User: The target is 4-diphosphocytidyl-2-C-methyl-D-erythritol kinase from candidate division NC10: MDELVISSPAKINLFLEVVGRRPDGFHEIESVMQQVDLCDQVHLRRSPRDIRVSVAGAELPPGRGNLAYKAAALILETAGHRGGVHIHLEKRIPVAGGLGGGSSNAAAVLVGLNRLYDLGQSRETLYTLGAQLGSDVPFFLSDGLAVATGRGEVLIPLSPWPPQWLVLANPGVPISTAWAYREASSKLTDWQRRATIHTFIAGGRLAWPPTWAFNRLEAVVLPHRGEVRALKALLREGGGSPVLMSGSGASLFAVVPDAGIGHALAARAQASGAFAAAVTTLPHNPILTAMA

The starting design is an 81-residue minibinder: MSKEEQFLLMLSIAKDIAEKLRQYNVFILAEPNRVIVLLWPKTPSITLQEIYEDAKEVVEQYENTTAEERGIEIKIVVRPQ

This is the structural model for those sequences.
Amino acid sequence: MDELVISSPAKINLFLEVVGRRPDGFHEIESVMQQVDLCDQVHLRRSPRDIRVSVAGAELPPGRGNLAYKAAALILETAGHRGGVHIHLEKRIPVAGGLGGGSSNAAAVLVGLNRLYDLGQSRETLYTLGAQLGSDVPFFLSDGLAVATGRGEVLIPLSPWPPQWLVLANPGVPISTAWAYREASSKLTDWQRRATIHTFIAGGRLAWPPTWAFNRLEAVVLPHRGEVRALKALLREGGGSPVLMSGSGASLFAVVPDAGIGHALAARAQASGAFAAAVTTLPHNPILTAMA
Amino acid sequence: MSKEEQFLLMLSIAKDIAEKLRQYNVFILAEPNRVIVLLWPKTPSITLQEIYEDAKEVVEQYENTTAEERGIEIKIVVRPQ
């Protein structure tokens, strides 16, 4: 096997709360993360020695394919393997949009190289390498639904729901993740805390449809980003319920009842100048299919 | 114990282990009856046995509170050098 192609999914945050923990400037989060079927394609081809990354469909990712490069370097070094790899990324996931594309690509490279070169790295070793690369990478080594908490270093997989329809949209404006979290942290005493994931689980309510969906970072982003507000209103008016920002944005997701409404709403968002796609939630991670 | 109660127990255990080990590069993957503690790079000043005992102390605290041993597996994984 000289080449392997892996579909690398985006994620959304169905729930994201910033939970104050004072002493060290450290902040606790609670999040429900869901993979969705907007995918980059990650092509891996054997190379004698070098690691090289090429990218189509995006010019300047903020983290760039550097995380994909780092993933390759890390697993090849860990396995003591002398060969290299040429990585080609076909990017469809909006870069720096709160959808986790870079972390997903890194996970795809870890799993893909383990398979391509038969490196024999265990599931737990792959998780460890993923965690070293970024706190979200382990999520993309799991199936499609999980709780993340702590400072992002605790992950608990959940049983997936059947596929559900969504529209993803991105207004094309940059939002700094660091800024959004810093602003949210500075205002924690100003807000009544949302019910925790614990409350929803104890009440048996962590289920679809996500009436419990919430994103604390909207409280700091929406006042400062009219483009996000306008796109959110467009998605809501077109039948999305709920409509929320994913992560620190600028991407939004809208829950829709079926494919027809999803495609119509995506077309309306596209006509306004935004990126948009009708997608489904993924119960199973396509990256893990490469392990079979 | 219900699936929801087991999930909340494992969530609590995983968070407390992460806090107890916060001085290390650690990631906690929780499963219904197992906690996997992932570490990188190798921690030169503490042995794997000491890390295991710290994690076990957290599990034992919860077992004492709930009045019964639950057979929760603790697995330690360290990135090879």
């Amino acid at each position: 096997m000289d080449e392997l192609v892996i579909s690398s999914p985006a994620k959304i945050n169905l729930f994201l709360e910033v939970v104050g923990r004072r002493p060290d400037g450290f902040h606790e989060i609670e999040s429900v993360m869901q993979q969705v079927d907007l995918c980059d394609q990650v092509h891996l081809r054997r190379s004698p020695r070098d690691i090289r990354v090429s990218v189509a469909g995006a010019e300047l990712p903020p983290g760039r394919g550097n995380l994909a490069y780092k993933a390759a370097a890390l697993i090849l070094e860990t396995a003591g393997h002398r060969g290299g790899v040429h990585i080609h990324l076909e990017k469809r996931i909006p870069v720096a949009g709160g959808l986790g594309g870079g972390s997903s690509n890194a996970a795809a490279v870890l799993v893909g190289l383990n398979r391509l070169y038969d490196l024999g790295q265990s599931r737990e070793t792959l998780y460890t390498l993923g965690a070293q690369l970024g706190s979200d990478v382990p999520f993309f080594l799991s199936d499609g639904l999980a709780v993340a908490t702590g400072r992002g270093e605790v992950l608990i997989p959940l049983s997936p729901w059947p596929p559900q329809w969504l529209v993803l949209a991105n207004p094309g404006v940059p939002i700094s993740t660091a800024w959004a979290y810093r602003e949210a942290s500075s205002k924690l005493t100003d807000w009544q805390r949302r019910a925790t994931i614990h409350t929803f689980i104890a009440g048996g309510r962590l289920a679809w449809p996500p009436t419990w969906a919430f994103n604390r970072l909207e409280a700091v982003v929406l006042p400062h980003r009219g483009e996000v507000r306008a796109l959110k209103a467009l998605l809501r008016e077109g039948g999305g319920s709920p409509v929320l920002m994913s992560g620190s944005g600028a991407s939004l997701f809208a829950v829709v009842p079926d494919a027809g409404i999803g495609h119509a709403l995506a077309a309306r968002a596209q006509a306004s100048g935004a990126f948009a796609a009708a997608v489904t939630t993924l119960p199973h991670n396509p990256i893990l299919t490469a392990m079979a | 114990m219900s699936k929801e109660e087991q999930f909340l127990l494992m969530l609590s255990i995983a968070k407390d282990i992460a806090e107890k080990l916060r001085q290390y590069n650690v990631f906690i993957l929780a499963e219904p009856n197992r906690v996997i503690v992932l570490l990188w790079p190798k921690t030169p000043s503490i042995t794997l046995q000491e890390i295991y005992e710290d994690a076990k102390e957290v599990v034992e605290q919860y077992e004492n509170t709930t009045a019964e041993e639950r057979g929760i597996e603790i697995k330690i994984v360290v990135r090879p050098q």

How does it sit?

Advisor: All structures and effects of swaps here are inferred from computational predictions, not measured. Residues numbered above 81 are the target's; lower numbers are the binder's unless marked.

The binder's first strand pairs with the backbone of Glu153 and Leu155, while Phe27 and Leu29 rest against Leu155. Its second strand covers the target helix from Glu124 to Gln132, and its first helix lies against Ile156 and Ile201. Each design is compared with the parent sequence, the best so far.

User: Would ordering p.Ile28Tyr/p.Leu29Tyr/p.Ala30Leu/p.Leu38Gly give me a better binder?

Advisor: Ile28, Leu29 and Ala30 line target residues 153–157, and second-strand Leu38 touches Tyr127 and Thr128. The prediction is a far worse binder, so the parent stays. The pose shifts, Tyr28 lacks the backbone hydrogen bond to Leu155, and Gly38 only grazes Thr128. Crowding one strand while hollowing out the other may spoil the fit.

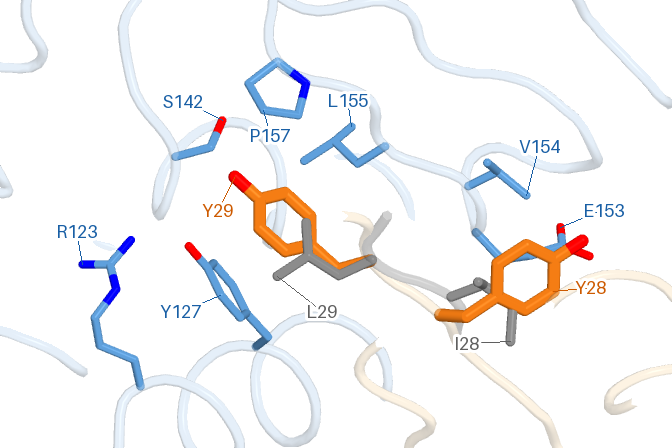
The p.Leu29Tyr/p.Ile28Tyr swaps, with old side chains gray, new ones orange, and target residues including Tyr127 and Leu155 blue. The close-ups each come from a single predicted structure, whose polar contacts are dashed; only those that persist from model to model count as bonds in the text.

User: Could p.Leu8Gln/p.Lys15Leu/p.Ile28Val/p.Trp40Phe weaken the interaction?

Advisor: In the first helix, Leu8 touches His198, Ile201 and Ala202, and Lys15 forms a salt bridge with target Glu28. Ile28 meets Val154, and second-strand Trp40 covers Thr128, Ala131 and Gln132. Predicted binding is much weaker, and the parent stays. No reliable pose emerges, so the cause is unclear.

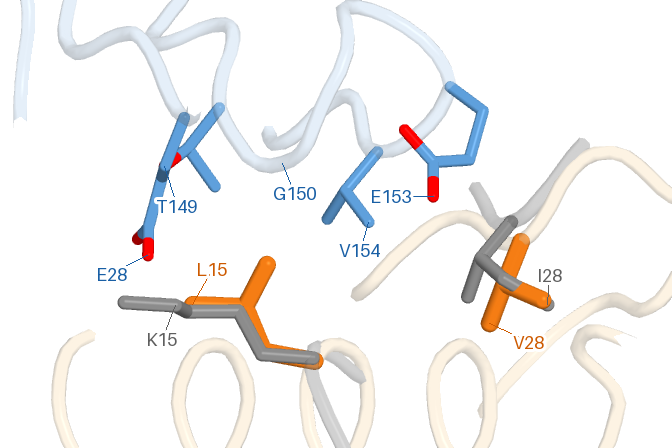
The p.Lys15Leu/p.Ile28Val swaps laid onto the earlier pose, near target Glu28, Thr149 and Val154.

User: Is p.Asp16Glu/p.Val26Ser/p.Ser45Gly/p.Gly71Gln better, worse or the same as the parent sequence?

Advisor: Val26, on the first strand, brushes Glu153; the others have no steady target contact. It is predicted better and becomes the parent. Ser26 still only brushes Glu153, but Phe27 gains Tyr127, and Pro80's backbone hydrogen-bonds to Gln132. The benefit seems indirect, and no single swap can be credited.

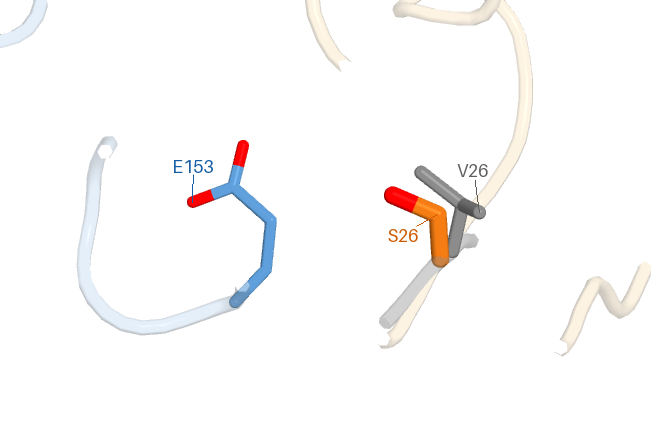
The p.Val26Ser swap beside target Glu153.

User: Would p.Ala30Gly/p.Glu50Arg/p.Thr65Val give me a better binder than I have now?

Advisor: Ala30 pairs with Leu155 and touches Ile156, while Glu50 and Thr65 lie off the interface. Expect a roughly equivalent binder, so the parent stays. Gly30 keeps the backbone bond but loses Ile156, which Met10 now touches. The alanine's methyl group appears dispensable.

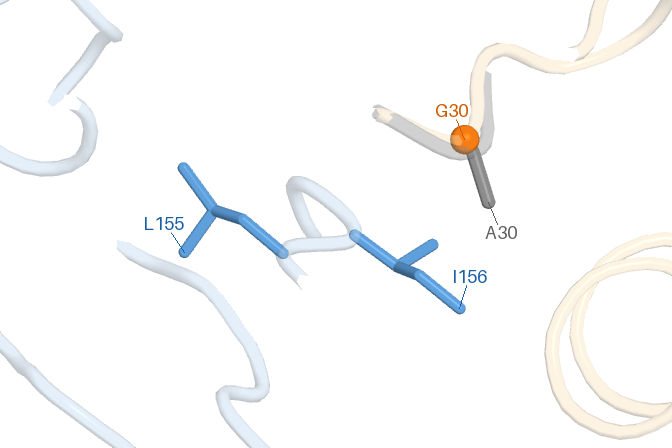
The p.Ala30Gly swap beside target Leu155 and Ile156.

User: Could p.Glu31Asp/p.Arg34Gln/p.Ile36Val/p.Arg79Glu weaken binding?

Advisor: On the strands, Glu31 forms a salt bridge with Arg123, Arg34 bridges to Glu124 despite lying near Arg123, and Ile36 touches Glu124. Loop residue Arg79 meets Thr128. Modelled binding weakens greatly, and the parent stays. Glu79 hydrogen-bonds to Thr125, but the three shortened strand residues lose their contacts, probably for lack of reach.

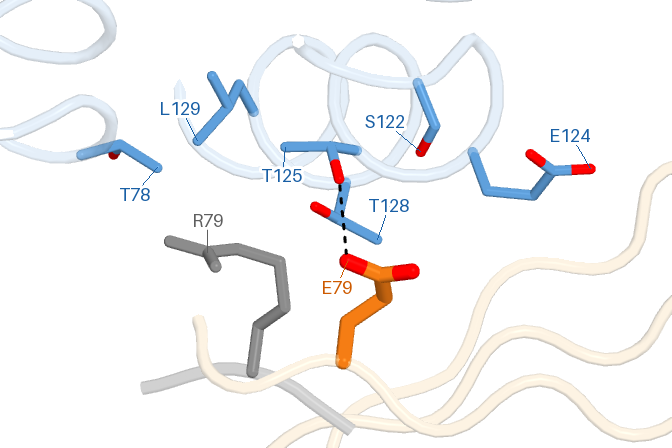
The p.Arg79Glu swap near target Glu124, Thr125 and Thr128.

User: How does p.Arg22Met/p.Leu29Met/p.Ala30Leu/p.Glu31Tyr compare: better, worse or the same?

Advisor: The binder's loop residue Arg22 lies near the target's own Arg22. Leu29 touches Tyr127, Leu155 and Pro157, Ala30 touches Ile156, and Glu31 pairs with Arg123. It is predicted far worse and is dropped. Met29 and Leu30 keep the same partners, while Tyr31 trades the salt bridge for Pro157. That loss may outweigh any relief of repulsion at position 22.

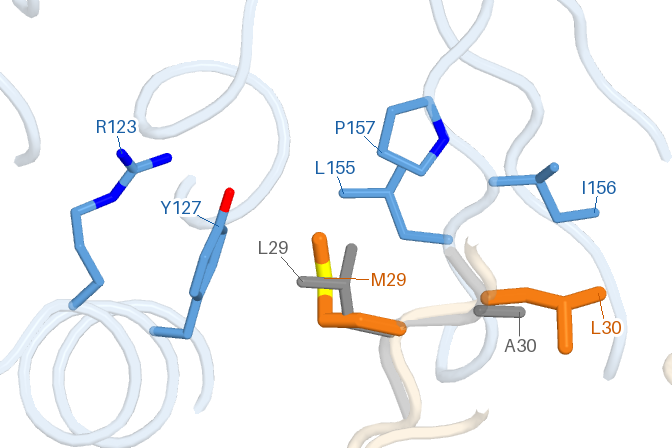
The p.Leu29Met/p.Ala30Leu swaps near target Tyr127, Ile156 and Pro157.

User: Would ordering p.Ser26Asn/p.Leu29Gln/p.Glu31Lys improve my binder?

Advisor: Ser26 grazes Glu153, Leu29 sits among Tyr127, Leu155 and Pro157, and Glu31 attracts Arg123. A far worse binder is expected, so the parent stays. Gln29 hydrogen-bonds to Tyr127 but leaves Leu155, and Lys31 has no steady partner. An amide probably suits this greasy patch poorly, and Arg123 would repel lysine.

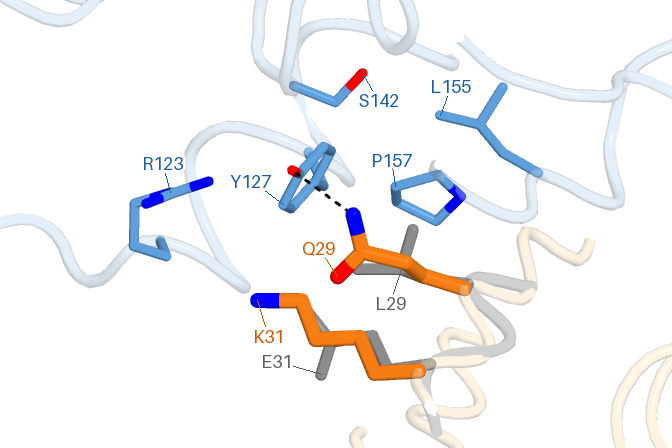
The p.Leu29Gln/p.Glu31Lys swaps near target Arg123, Tyr127 and Leu155.

User: Could p.Glu4Ile/p.Ala30Gly/p.Glu60Lys/p.Glu69Leu weaken the interaction?

Advisor: First-helix Glu4 touches Ile201, Ala30 touches Ile156, and the other two have no steady contact. Weakening is unlikely: predicted binding strengthens, and this becomes the parent. Ile4 meets Ala202, while Trp40 and Arg79 gain hydrogen bonds to Gln132 and Thr128, respectively. A nonpolar residue may suit position 4, though its effect is not isolated. Gly30 also appears in the equivalent design above, so it may contribute little.

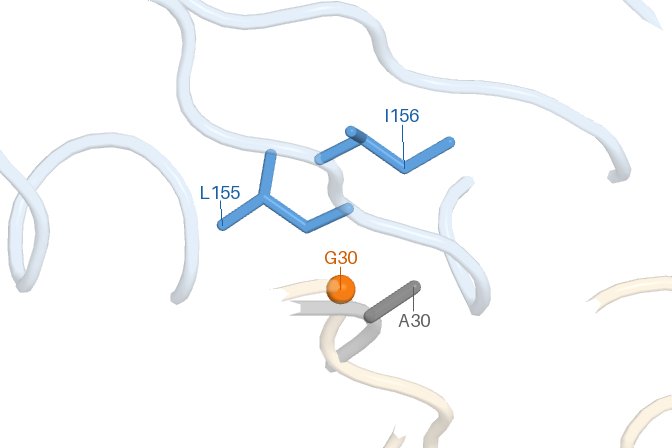
The p.Ala30Gly swap alongside target Leu155 and Ile156.

User: Is p.Leu8Thr/p.Leu11Thr/p.Arg34Lys/p.Leu38Met better, worse or the same?

Advisor: Leu8 touches His198 and Ile201, Leu11 touches Ile156, Arg34 lies near Arg123, and Leu38 meets Glu124 and Thr128. It is predicted worse, and the parent stays. Met38 adds Tyr127, but Thr8 only skims His198 and Trp40 loses Gln132. Small polar threonines likely cover the hydrophobic surface less well.

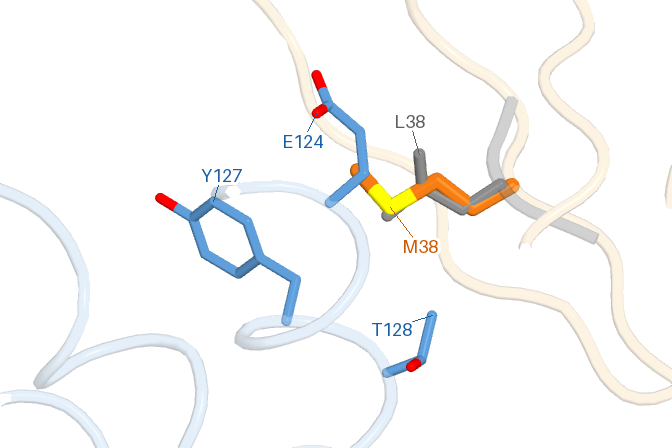
The p.Leu38Met swap near target Glu124, Tyr127 and Thr128.

User: Would I get a better binder from p.Phe7Trp/p.Leu8Glu/p.Leu38Phe?

Advisor: First-helix Phe7 spans Ile156 and Ile201, Leu8 shares Ile201, and Leu38 meets Glu124 and Thr128. Expect a worse binder, so these swaps are dropped. Trp7 keeps both partners, Glu8 hydrogen-bonds to His198 but leaves Ile201, and Phe38 trades Thr128 for Tyr127. Glu31's salt bridge also disappears, which may compound the loss of nonpolar contact.

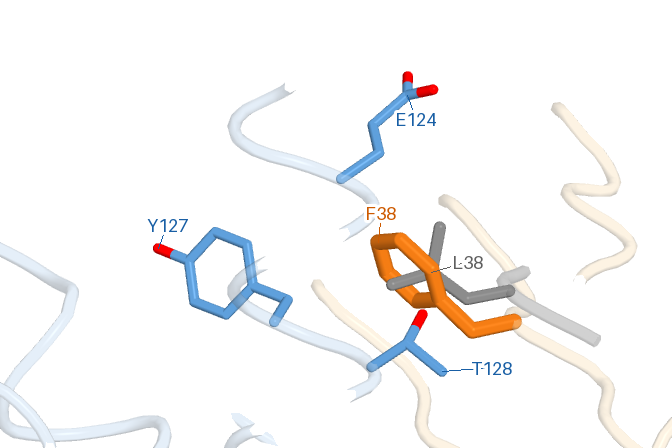
The p.Leu38Phe swap near target Glu124, Tyr127 and Thr128.

User: Might p.Gly30Asn/p.Arg34Leu/p.Leu38Phe weaken binding?

Advisor: Gly30 pairs with Leu155's backbone, Arg34 neighbours Arg123, and Leu38 rests on Glu124 and Thr128. Computed binding is much weaker, and the parent stays. Asn30 adds Ile156 and Phe38 adds Tyr127, while Trp40 loses its hydrogen bond. These contacts do not explain so large a drop.

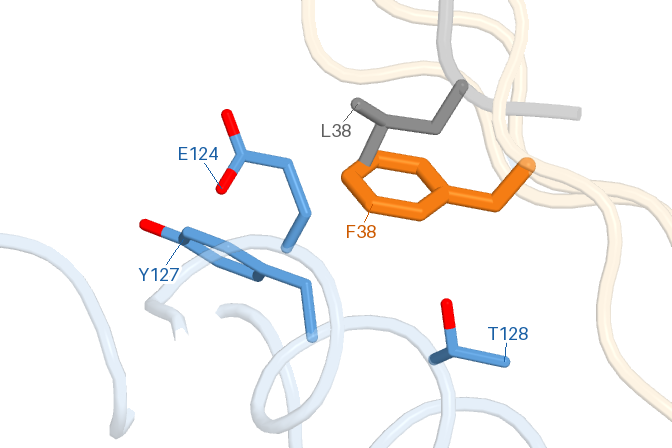
The p.Leu38Phe swap against target Glu124, Tyr127 and Thr128.

User: Is p.Ile4Met/p.Glu31Met/p.Arg34Val better than the parent sequence, worse or the same?

Advisor: Ile4 touches Ala202, and Glu31 bridges to Arg123, with Arg34 nearby. It is predicted far worse and is set aside. Met4 moves to Ile201, Met31 hardly reaches Arg123, and Val34 has no steady contact. The missing salt bridge is again a plausible cause.

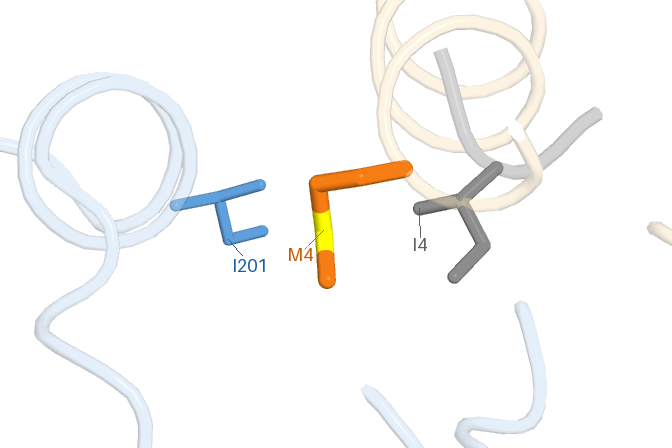
The p.Ile4Met swap near target Ile201, with the old binder laid onto the new pose.

User: Would ordering p.Phe27His/p.Leu29Phe/p.Trp40His/p.Arg79His give me a better binder?

Advisor: Phe27 touches Tyr127, Pro138, Glu153 and Leu155, and Leu29 extends to Pro157. Trp40 and Arg79 both engage Thr128 and Gln132. The prediction is far worse, so the parent stays. His27 touches only Ala131 and Glu153, Phe29 loses Pro157, His40 disengages, and His79 lacks arginine's hydrogen bonds. Reduced hydrophobic burial probably contributes.

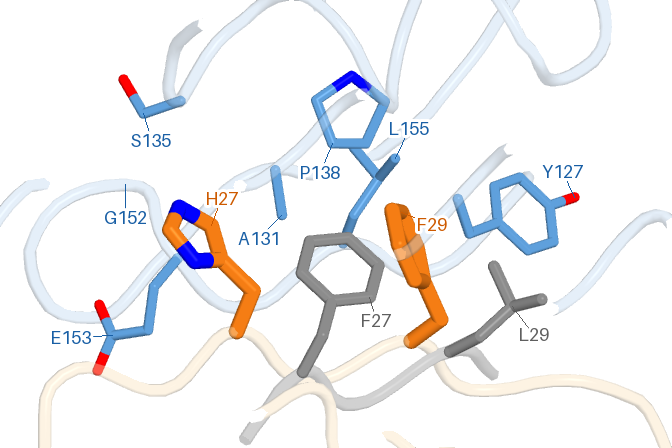
The p.Phe27His/p.Leu29Phe swaps near target Tyr127, Pro138 and Leu155.

User: Could p.Phe7Met/p.Phe27Trp/p.Leu29Ile/p.Arg79Asn weaken the interaction?

Advisor: Phe7 spans Ile156 and Ile201, Phe27 and Leu29 share Tyr127 and Leu155, and Arg79 hydrogen-bonds to Thr128 and Gln132. Severe weakening is predicted, and the parent stays. The pose is too uncertain to read contacts, though tryptophan and branched isoleucine might fit their shared patch poorly.

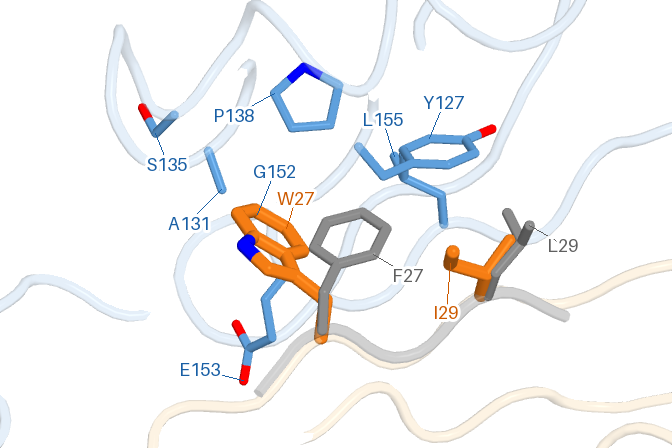
The p.Phe27Trp/p.Leu29Ile swaps with target Tyr127, Pro138 and Leu155.

User: Does p.Ile4Gln/p.Phe27Gly/p.Glu50Arg come out better, worse or the same?

Advisor: Ile4 meets Ala202, Phe27 nestles among Tyr127, Pro138 and Leu155, and Glu50 is off the interface. It is predicted far worse and is dropped. The pose shifts, Gln4 meets Ile201, and Gly27 merely grazes Glu153. Removing the ring likely removes an anchor.

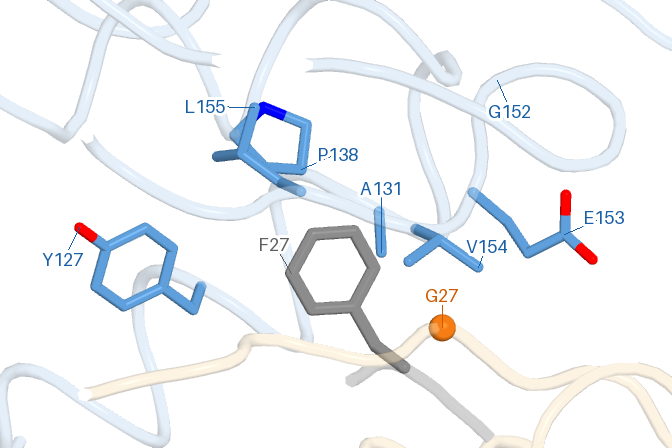
The p.Phe27Gly swap near target Tyr127, Pro138, Glu153 and Leu155.

User: Would ordering p.Gln61Glu/p.Glu63Lys/p.Thr65Val improve on what I have?

Advisor: These residues run from the second helix into the third strand, with no steady target contact. A better binder is predicted, and it becomes the parent. The new residues also stay off the target, but Lys15 gains Val154, Phe27 gains Ala131, and Arg70 hydrogen-bonds to Ser122. An indirect effect on the fold is possible; the contacts do not establish one.

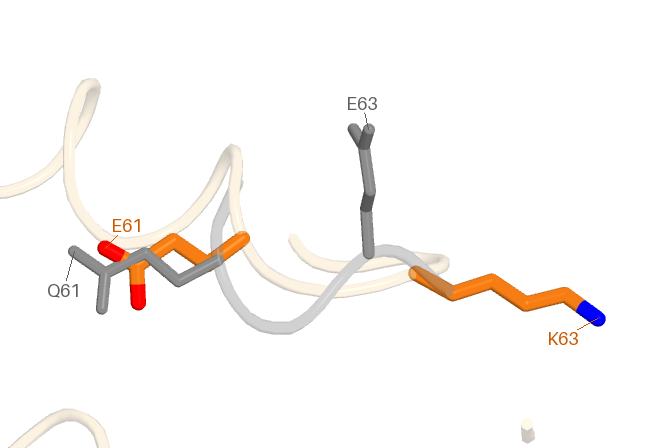
The p.Gln61Glu/p.Glu63Lys swaps, with no target residue close enough to draw.

User: Which design is best overall?

Advisor: That one, predicted to bind far better than the start: MSKIEQFLLMLSIAKEIAEKLRQYNSFILGEPNRVIVLLWPKTPGITLQEIYEDAKEVVKEYKNVTAELRQIEIKIVVRPQ

It carries p.Asp16Glu/p.Val26Ser/p.Ser45Gly/p.Gly71Gln, then p.Glu4Ile/p.Ala30Gly/p.Glu60Lys/p.Glu69Leu, then p.Gln61Glu/p.Glu63Lys/p.Thr65Val.

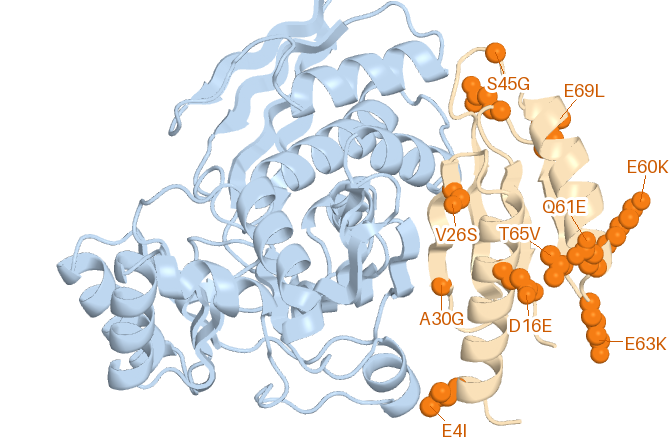
The final complex, target pale blue and binder pale orange, with side chains that differ from the start as orange spheres.

User: What does this target want from a binder?

Advisor: The predictions favor a strand whose positions 28 and 30 pair with the backbone of Glu153 and Leu155, with glycine or alanine at 30. Hydrophobic Phe27 and Leu29 cover Tyr127 and Leu155, and Glu31 has the charge and reach for Arg123. Nonpolar residues at 4, 7, 8 and 11 cover Ile156 and the surface around Ile201. Leu38 and Trp40 lie along the helix bearing Glu124, with which Arg70 and Lys75 form salt bridges.

The predictions disfavor replacing Phe27, Leu29 or Glu31, making position 8 polar, shrinking Trp40, or altering Leu38 or Arg34, despite the latter's like-charged neighbour. Because the swaps come in groups, each preference is an inference. The predicted gains come from keeping those side chains and varying mostly the interface's edge and the scaffold behind it.